The surface this antibody fragment covers spans a helix, neighbouring strands and loops on a cytoplasmic protein from an unclassified Chloroflexota bacterium. The heavy chain lies toward the helix and the light chain toward the loops.

The target sequence: MSLGVCTIQLRLPENHSLKDKRKVLKSVIARVRNKYNVAIAELDDQDLWQLATLGVACLSNDAQQVDKVLSKVVDFIAESRLDAEILDYHIEIMPFP

The starting antibody: VH: QVQLQESGAELVRPGASVKLSCKASGYSIGYNSMNWVKQRPGQGLEWIGNIRPGVGATNYNQKFKDKATLTVDKSSNTAYIQLSSPTSEDSAVYYCTRYTGGAYYWGQGTTLTVSA VL: DIQLTQSPALMSASPGEKVTMTCSASSSVGIIYWYQQKPRSSPKPWIYLTSKLVSGVPARFSGSGSGTSYSLTISSMEAEDAATYYCQQFFDYPWTFGGGTKLELK

The predicted pose of the binder on its target:
């Protein structure tokens, strides 16, 4: 069984408060959950209004399927949200347990 | 390691449009924003704008909106800046820069000289 | 546009001296990035997220600040630290840079 994790670093250029950041992140998280069978959450509690880190996790018996799903999540965020710019991302796949 | 390779120095006459390139090596230009910065001799740094290759969205510094056009060729993994109607004010070093590992890393720069 | 003002524009320091330079923003920016630039070279990322050192940056460097007031400090000057240092904000478009502080070895 394979566990995939993906960290996504975002810039939120129109945010001027933590409230604005939370609104954008909730929307991104909800849209990803609605379309993909993944766990997703914000990983960093820093008080930086325009920066966020999302964590995404996926389990499957097929490592190639895990990579495919996580890559599609990255594509979805990049293409559907002009107010959330991807700065960097990293996918790591490991045995589980 | 990922590197940003910029095109070589250019000498152009006033009015002769010029296009500078920035090729990413090591991984796809993908969705990562590419930023462009101008540095005139003895002057500071000015952000020109950026482009998001995945959606093609651009943000321009208003100062450069009518001067610079940012494009990307995803198949060649190369970003471009085109400067229209160059004048001596456009003589500068032009950098591309992108985010990785928490920071913005810069290409080596392209020197543009617009002759009198 | 958010204006960044760096002070001093030019300074000198002998080996071993403590060096402090400042970056003041016209409005609150939250975070500041710092770059080191030597002649005939591109700017190198030096300090990110106000206080975090880029990999390979000597531990004698530090960054601090919040709101509109930020600084870069070298605890003990070394010859290789002679360079121009720029601060940068990306809180609002257009992104802006300070005018630079040129640090020379005395």
């Amino acid at each position: 069984m394979s566990l995939g994790v993906c960290t996504i670093q975002l810039r939120l250029p129109e945010n001027h408060s933590l409230k604005d950041k939370r609104k954008v992140l909730k929307s991104v998280i909800a849209r990803v959950r609605n379309k993909y069978n993944v766990a997703i959450a914000e990983l960093d509690d820093q008080d930086l209004w325009q920066l966020a880190t999302l964590g995404v996790a996926c389990l499957s018996n097929d490592a190639q399927q895990v990579d495919k799903v996580l890559s599609k999540v990255v594509d979805f965020i990049a293409e559907s949200r002009l107010d959330a710019e991807i700065l960097d991302y990293h996918i790591e796949i490991m045995p589980f347990p | 390691q990922v590197q940003l390779q910029e095109s070589g120095a250019e000498l152009v006459r006033p009015g002769a449009s010029v296009k500078l390139s920035c090729k990413a090596s090591g991984y796809s230009i993908g969705y990562n924003s590419m930023n462009w910065v101008k540095q005139r001799p003895g002057q500071g740094l000015e952000w020109i704008g950026n482009i998001r290759p995945g959606v093609g969205a651009t943000n321009y510094n208003q100062k450069f909106k009518d001067k610079a056009t940012l494009t990307v060729d995803k198949s060649s993994n190369t970003a471009y800046i085109q400067l229209s109607s160059p004048t001596s004010e456009d003589s500068a070093v032009y950098y591309c820069t992108r985010y990785t590992g928490g920071a913005y890393y810069w290409g080596q720069g392209t020197t543009l000289t617009v002759s009198a | 546009d958010i204006q960044l003002t760096q002070s001093p524009a030019l300074m000198s320091a002998s080996p071993g001296e403590k060096v402090t330079m400042t970056c003041s923003a016209s409005s609150s920016v939250g975070i500041i990035y710092w770059y080191q630039q030597k002649p005939r070279s591109s700017p190198k990322p030096w300090i990110y997220l106000t206080s975090k050192l880029v990999s390979g940056v000597p531990a004698r460097f530090s960054g601090s600040g919040s709101g509109t007031s930020y600084s870069l400090t070298i605890s003990s000057m070394e010859a290789e630290d002679a360079a121009t240092y720029y601060c940068q904000q990306f809180f609002d478009y257009p992104w802006t840079f300070g005018g630079g502080t040129k640090l020379e070895l005395k």

Antibody residues carry H: or L: for heavy or light chain and are numbered sequentially along each chain; unprefixed residues are the target's. Nothing here is measured: structures are predicted, and each swap's effect is inferred from a computed score for the interface. Every design is compared with the parent sequence, the best so far.

What happens with isoleucine in place of H:Tyr104 and serine in place of L:Phe91?

Result: The design is far inferior by the score, with no reliable pose. In CDR-H3, H:Tyr104 only grazes Leu87, whereas L:Phe91 in CDR-L3 rests against His16, Trp49 and Gln50 and hydrogen-bonds to Gln50 through its backbone. Two rings disappear together, so neither loss can be singled out.

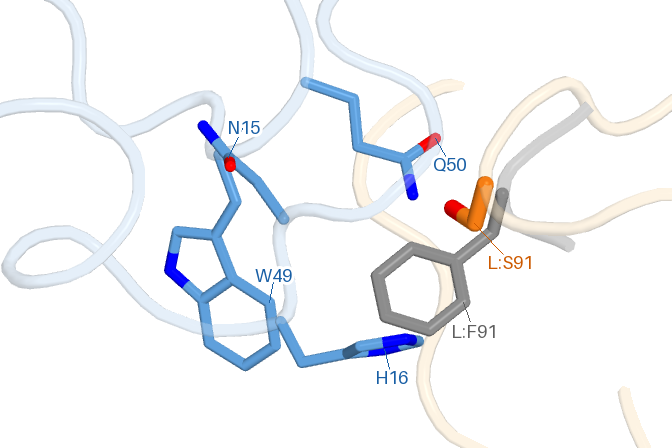
Serine at L:91 is overlaid on the parent pose near His16, Trp49 and Gln50, with old side chain gray, new orange and target blue. In every panel, a dashed line is a polar contact in that particular model; some don't hold up in repeat predictions, and the text doesn't count them.

How does tryptophan in place of H:Arg52 fare alongside glutamate in place of H:Tyr99?

Result: The score falls far below the parent's, and the placement is uncertain. H:Arg52 in CDR-H2 hydrogen-bonds to the Leu82 backbone and lies against Leu82 and Glu85. H:Tyr99 in CDR-H3 covers Leu87, a nonpolar neighbour that may suit a carboxylate poorly.

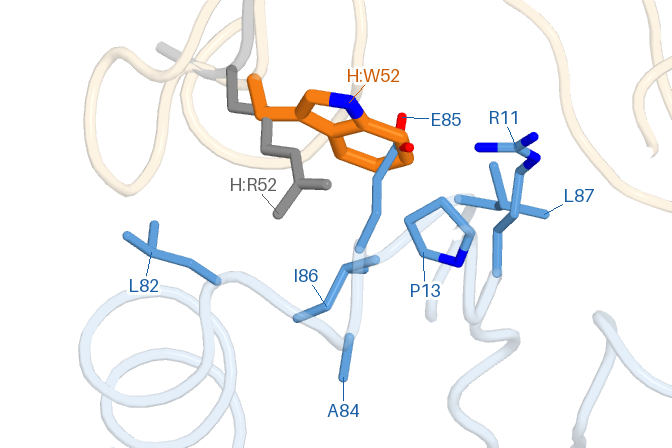
Tryptophan at H:52 is overlaid near Leu82 and Glu85.

What about glycine in place of H:Ser33, with serine in place of H:Arg52?

Result: This pair is also far inferior and has no dependable pose. H:Ser33 in CDR-H1 hydrogen-bonds to Glu85. Glycine lacks that hydroxyl and serine lacks arginine's reach, so both contacts with Glu85 may weaken.

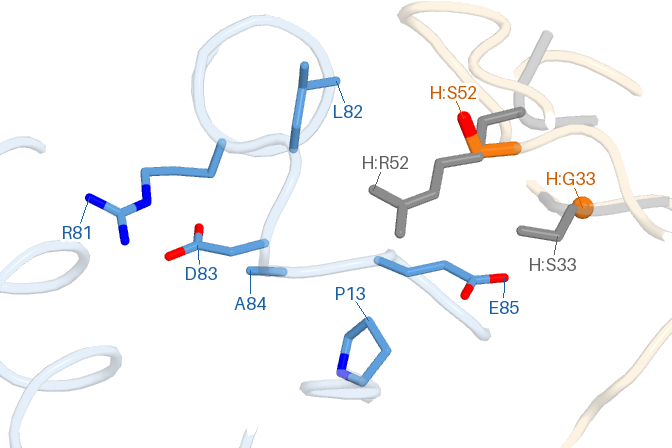
Serine at H:52 and glycine at H:33 are overlaid near Leu82 and Glu85.

Does lysine in place of H:Arg52 make a difference?

Result: It does, scoring far worse, with no trustworthy pose. Lysine keeps the positive charge but lacks the flat, branched hydrogen-bonding group. Charge alone apparently cannot reproduce the fit against Leu82 and Glu85.

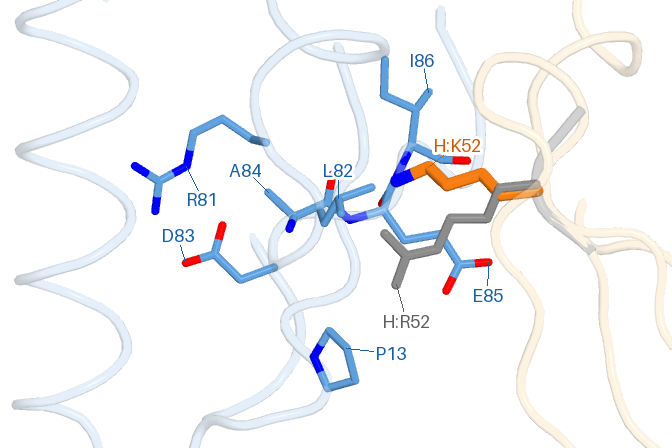
Lysine at H:52 is overlaid near Leu82 and Glu85.

And asparagine in place of H:Arg52?

Result: The design is inferior by the score, and its position is unresolved. The amide can donate hydrogen bonds but may be too short to reach the Leu82 backbone. The contacts do not explain why it costs less than lysine.

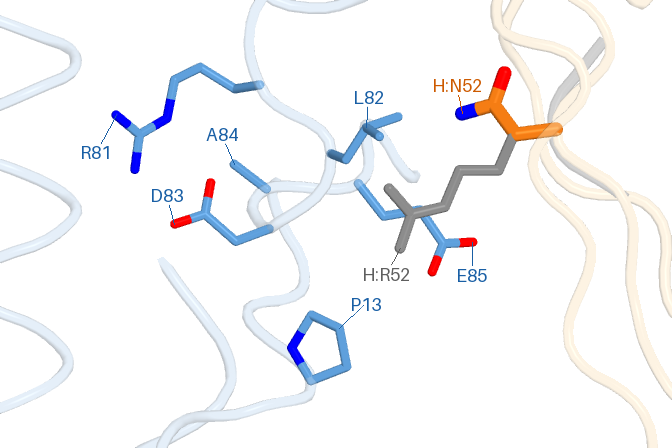
Asparagine at H:52 is overlaid near Leu82 and Glu85.

What does arginine in place of L:Phe90 do?

Result: It scores below the parent sequence and yields no firm pose. In CDR-L3, L:Phe90 presses against Arg11 and Leu51, and its backbone hydrogen-bonds to Arg11. The swap probably sets two positive charges side by side while depriving Leu51 of a nonpolar partner.

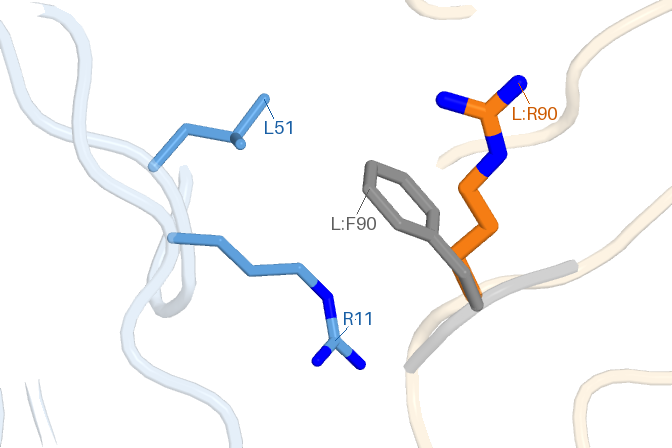
Arginine at L:90 is overlaid near Arg11 and Leu51.

How does the score respond to arginine in place of H:Ser33 and tyrosine in place of L:Phe91?

Result: It drops steeply, leaving the pose uncertain. Arginine could in principle pair with Glu85, but it is much larger than serine, and tyrosine adds a hydroxyl to the ring beside His16 and Trp49. Either might crowd its site.

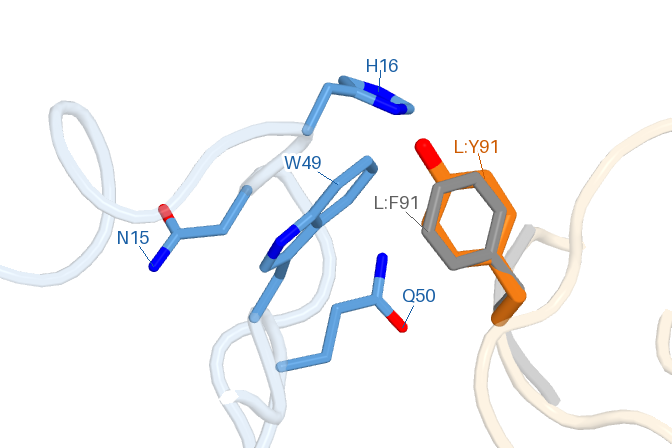
Tyrosine at L:91 is overlaid near His16, Trp49 and Gln50.

What comes of tyrosine in place of H:Asn50 and glutamine in place of L:Phe91?

Result: The combination is far inferior, without a reliable pose. H:Asn50 in CDR-H2 merely brushes Glu85, and there may be little room for a ring. Glutamine, meanwhile, brings a polar group to the site beside Trp49.

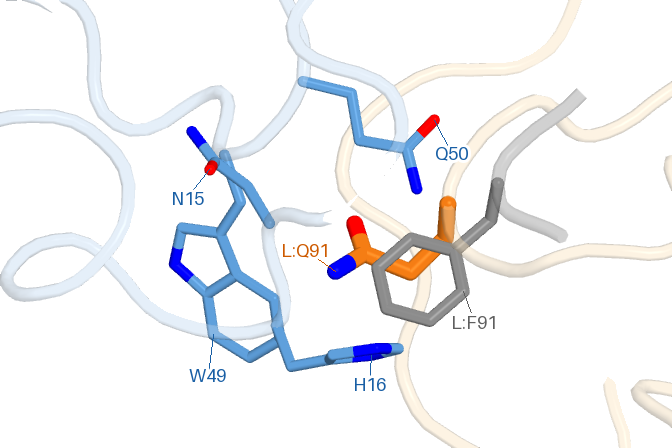
Glutamine at L:91 is shown with His16, Trp49 and Gln50.

What if there is tryptophan in place of H:Ser33 and leucine in place of H:Tyr99?

Result: The parent sequence remains superior by the score, and the variant cannot be placed with confidence. Leucine keeps a nonpolar partner for Leu87 but changes its shape, while tryptophan replaces the small hydroxyl at Glu85 with considerable bulk.

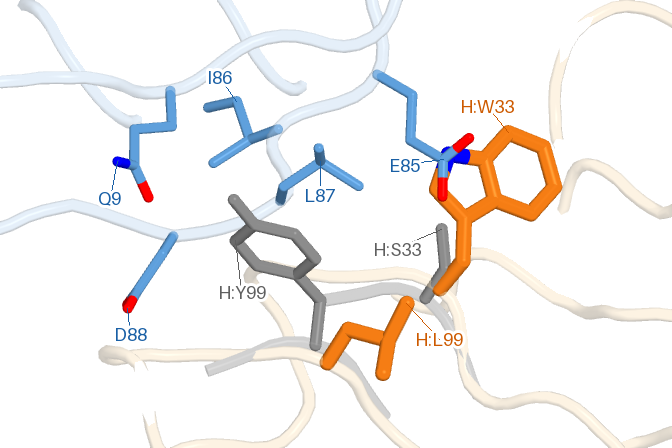
Leucine at H:99 and tryptophan at H:33 are overlaid near Glu85 and Leu87.

Where do aspartate in place of H:Arg52 and tryptophan in place of L:Tyr93 lead?

Result: They give a far inferior design with no settled pose. Aspartate puts negative charge near Glu85. L:Tyr93 in CDR-L3 lies against Arg11 and Pro13 and hydrogen-bonds to Arg11, a bond that tryptophan, having no hydroxyl, may be unable to keep.

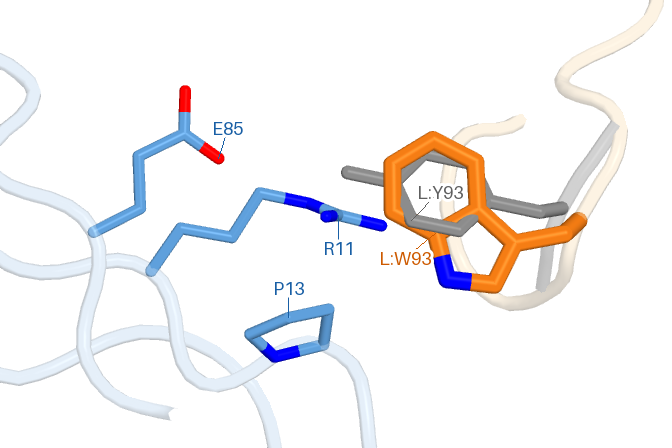
Tryptophan at L:93 is overlaid near Arg11, Pro13 and Glu85.

What is the effect of proline in place of H:Ser33?

Result: The score is lower and the pose unclear. Proline removes the hydroxyl that bonds to Glu85, and it also restricts the backbone and lacks an amide hydrogen. Any of these could unsettle the loop at the target's strand.

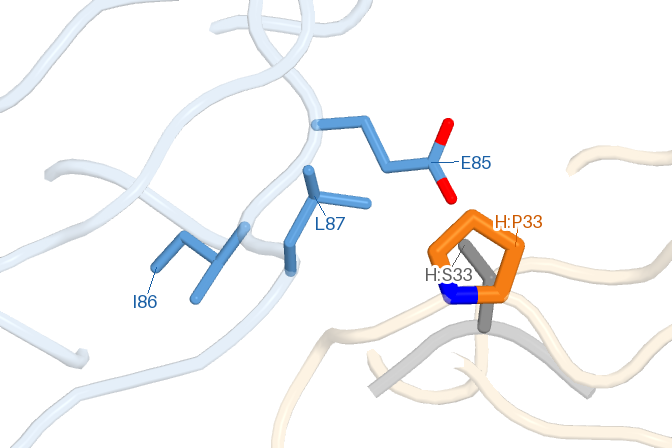
Proline at H:33 is overlaid near Glu85, Ile86 and Leu87.

How do glutamine in place of H:Tyr99 and valine in place of L:Phe91 perform?

Result: Together they are inferior by the score, with no dependable placement. Leu87 loses its aromatic partner to a flexible amide, and the side chain facing His16 and Trp49 shrinks. This pair alone cannot tell us which matters.

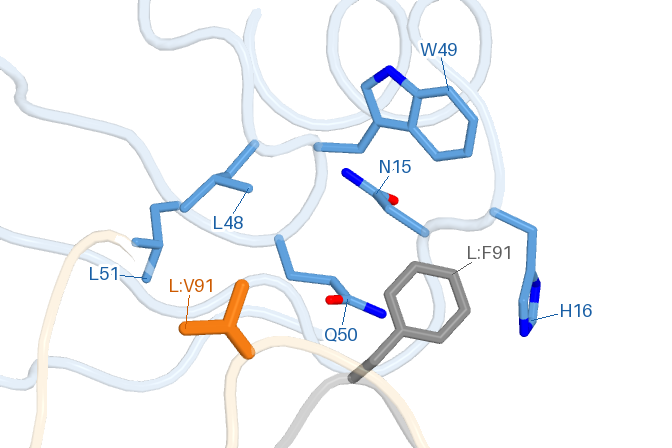
Valine at L:91 is shown with His16, Trp49 and Gln50.

And valine in place of L:Phe91 by itself?

Result: This design is superior by the score and becomes the parent sequence. L:Val91 still touches Gln50 but gives up His16, Trp49 and the bond to Gln50, forming a backbone-to-backbone hydrogen bond with Glu14 instead. L:Tyr93 gains contact with Glu14, while L:Trp95 leaves Arg11. The smaller side chain may let the loop settle toward Glu14. The comparison also points to glutamine at H:99 as the previous design's liability.

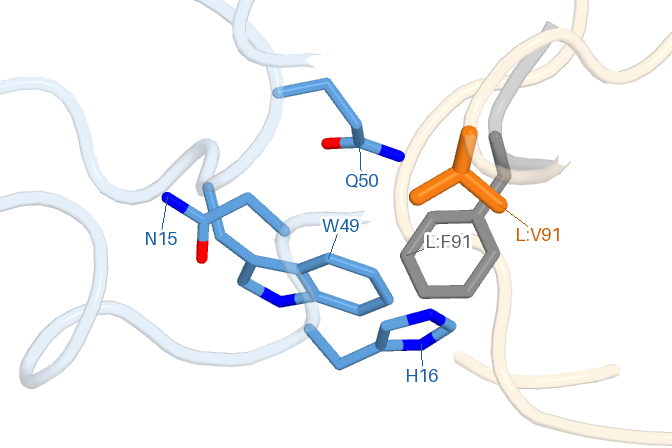
Valine at L:91 is shown with Asn15, His16, Trp49 and Gln50.

On this parent, what does tryptophan in place of H:Arg52 do alone?

Result: It is far inferior, and no reliable pose emerges. The large double ring may fit poorly where arginine lies against Leu82 and Glu85 and bonds to the Leu82 backbone.

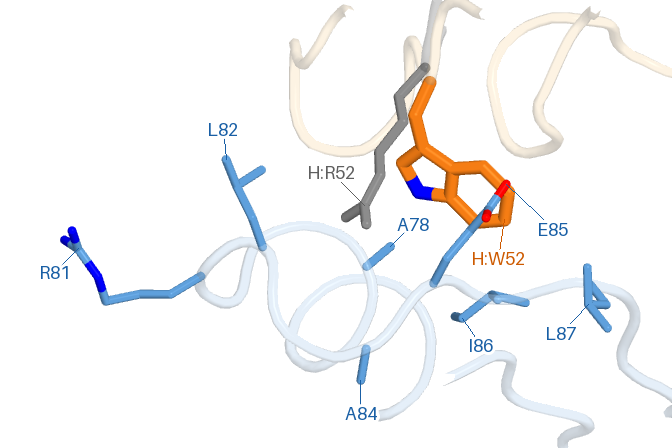
Tryptophan at H:52 is overlaid near Leu82, Glu85 and Ile86.

What follows from histidine in place of H:Tyr31 and glutamate in place of H:Ser33?

Result: The pair is superior by the score, and both swaps carry forward. In CDR-H1, H:His31 keeps the tyrosine's contacts with Val74, Asp75 and Ala78 on the helix, including the hydrogen bond to Asp75, and adds Tyr89. H:Glu33 trades the bond to Glu85 for a salt bridge with Arg11, rests on Leu87 and pairs with its backbone.

Nearby, H:Asn32 loses its own bond to the Leu87 backbone and meets Tyr89, while H:Arg52 leaves Leu82. New hydrogen bonds join H:Thr100 to Asp88 and H:Tyr104 to Arg11. The gain may come from this wider rearrangement and cannot be assigned to one swap.

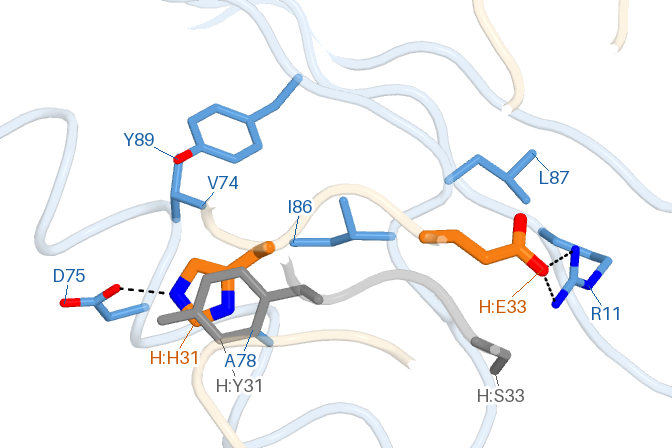
Histidine at H:31 and glutamate at H:33 are shown with Arg11, Asp75, Leu87 and Tyr89.

What about tyrosine in place of H:Arg52 and leucine in place of H:Gly102?

Result: The score is far worse and the pose unresolved. H:Arg52 now forms a salt bridge with Glu85, which tyrosine cannot make. H:Gly102 in CDR-H3 only skims Gln9, and leucine could crowd or stiffen that loop.

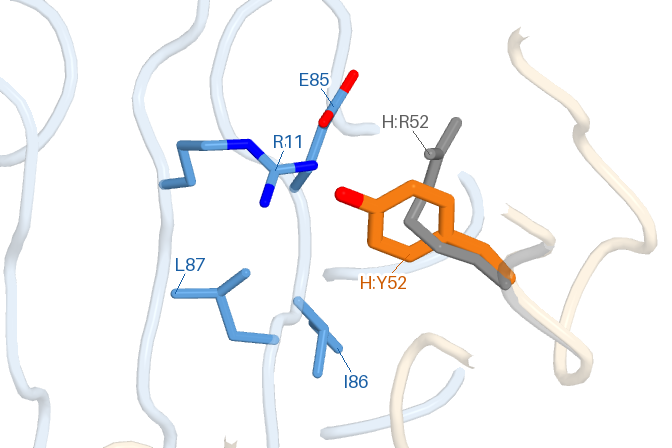
Tyrosine at H:52 is overlaid near Arg11, Glu85 and Ile86.

How do glycine in place of H:Asn32 and phenylalanine in place of H:Tyr104 compare with the parent?

Result: They are far inferior by the score. H:Gly32 loses Tyr89 and scarcely reaches Ile86, and H:Phe104, lacking the hydroxyl, loses the bond to Arg11 and has no steady target contact. H:Glu33 also lets go of Leu87, and H:His31 of Ala78. New hydrogen bonds from H:His31 to Tyr89, H:Arg52 to the Ala84 backbone and the H:Gly101 backbone to Asp88 apparently fail to compensate.

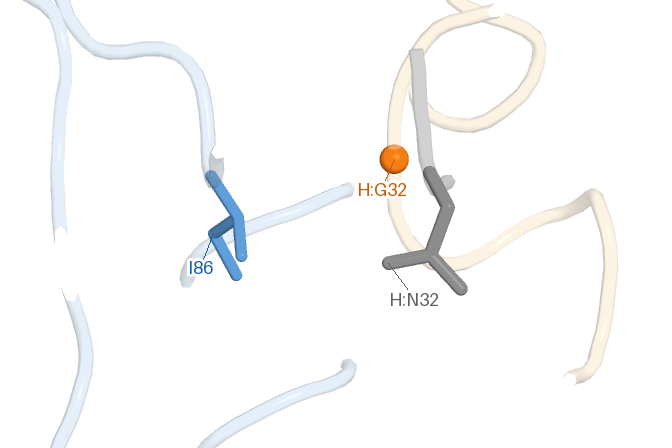
Glycine at H:32 is shown near Ile86, with the parent laid onto the new pose.

What happens with glutamine in place of H:Asn32 and histidine in place of H:Arg52?

Result: The design is superior by the score, and both swaps are kept. The longer H:Gln32 retains Tyr89 and also reaches Asp88. H:His52 gives up the salt bridge but stays against Glu85 and hydrogen-bonds to the Ile86 backbone. A compact ring may suit this site now that the contact with Leu82 is gone, though neither swap is tested alone.

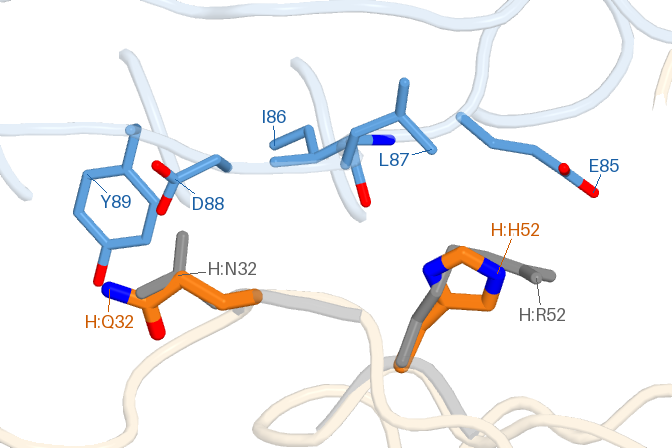
Glutamine at H:32 and histidine at H:52 are shown with Glu85, Ile86, Asp88 and Tyr89.

This last design is the best overall, far superior to the start by the score, with a confidently predicted interface. It carries H:His31, H:Gln32, H:Glu33, H:His52 and L:Val91.

Its sequence: VH: QVQLQESGAELVRPGASVKLSCKASGYSIGHQEMNWVKQRPGQGLEWIGNIHPGVGATNYNQKFKDKATLTVDKSSNTAYIQLSSPTSEDSAVYYCTRYTGGAYYWGQGTTLTVSA VL: DIQLTQSPALMSASPGEKVTMTCSASSSVGIIYWYQQKPRSSPKPWIYLTSKLVSGVPARFSGSGSGTSYSLTISSMEAEDAATYYCQQFVDYPWTFGGGTKLELK

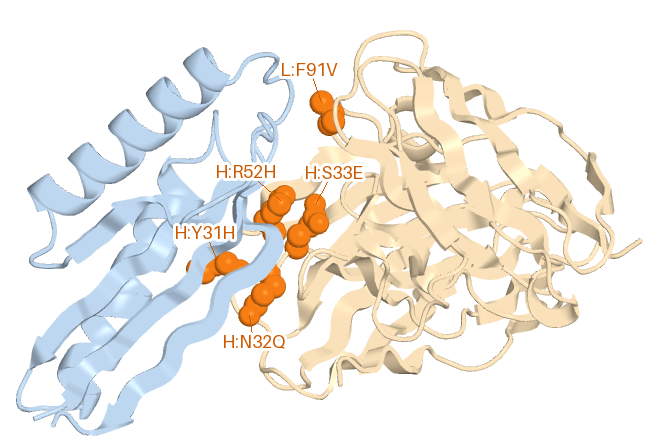
The final complex is shown with the target pale blue, the antibody pale orange and the changed side chains as orange spheres.

The predictions favor a binder that follows the strand from Glu85 to Tyr89 and surrounds Arg11. Along the strand, they favor a hydrogen-bonding ring at H:31 between the helix and Tyr89, glutamine at H:32, histidine at H:52 and tyrosine at H:99 over Leu87, with H:Arg98 and H:Thr100 engaging Asp88. Arg11 is served by a carboxylate at H:33, tyrosine hydroxyls at H:104 and L:93, and phenylalanine at L:90. At the loops, compact valine at L:91 accompanies a backbone bond to Glu14, while L:Ile31 covers Leu48 and Leu51.

The predictions disfavor arginine at L:90, proline at H:33, glutamine at H:99, and tryptophan, lysine or asparagine at H:52. Glycine at H:32 and phenylalanine at H:104 are disfavored as a pair. Like charges remain close, H:Glu33 to Glu85 and L:Asp92 to Glu14, and whether separating them would improve predicted binding is untested.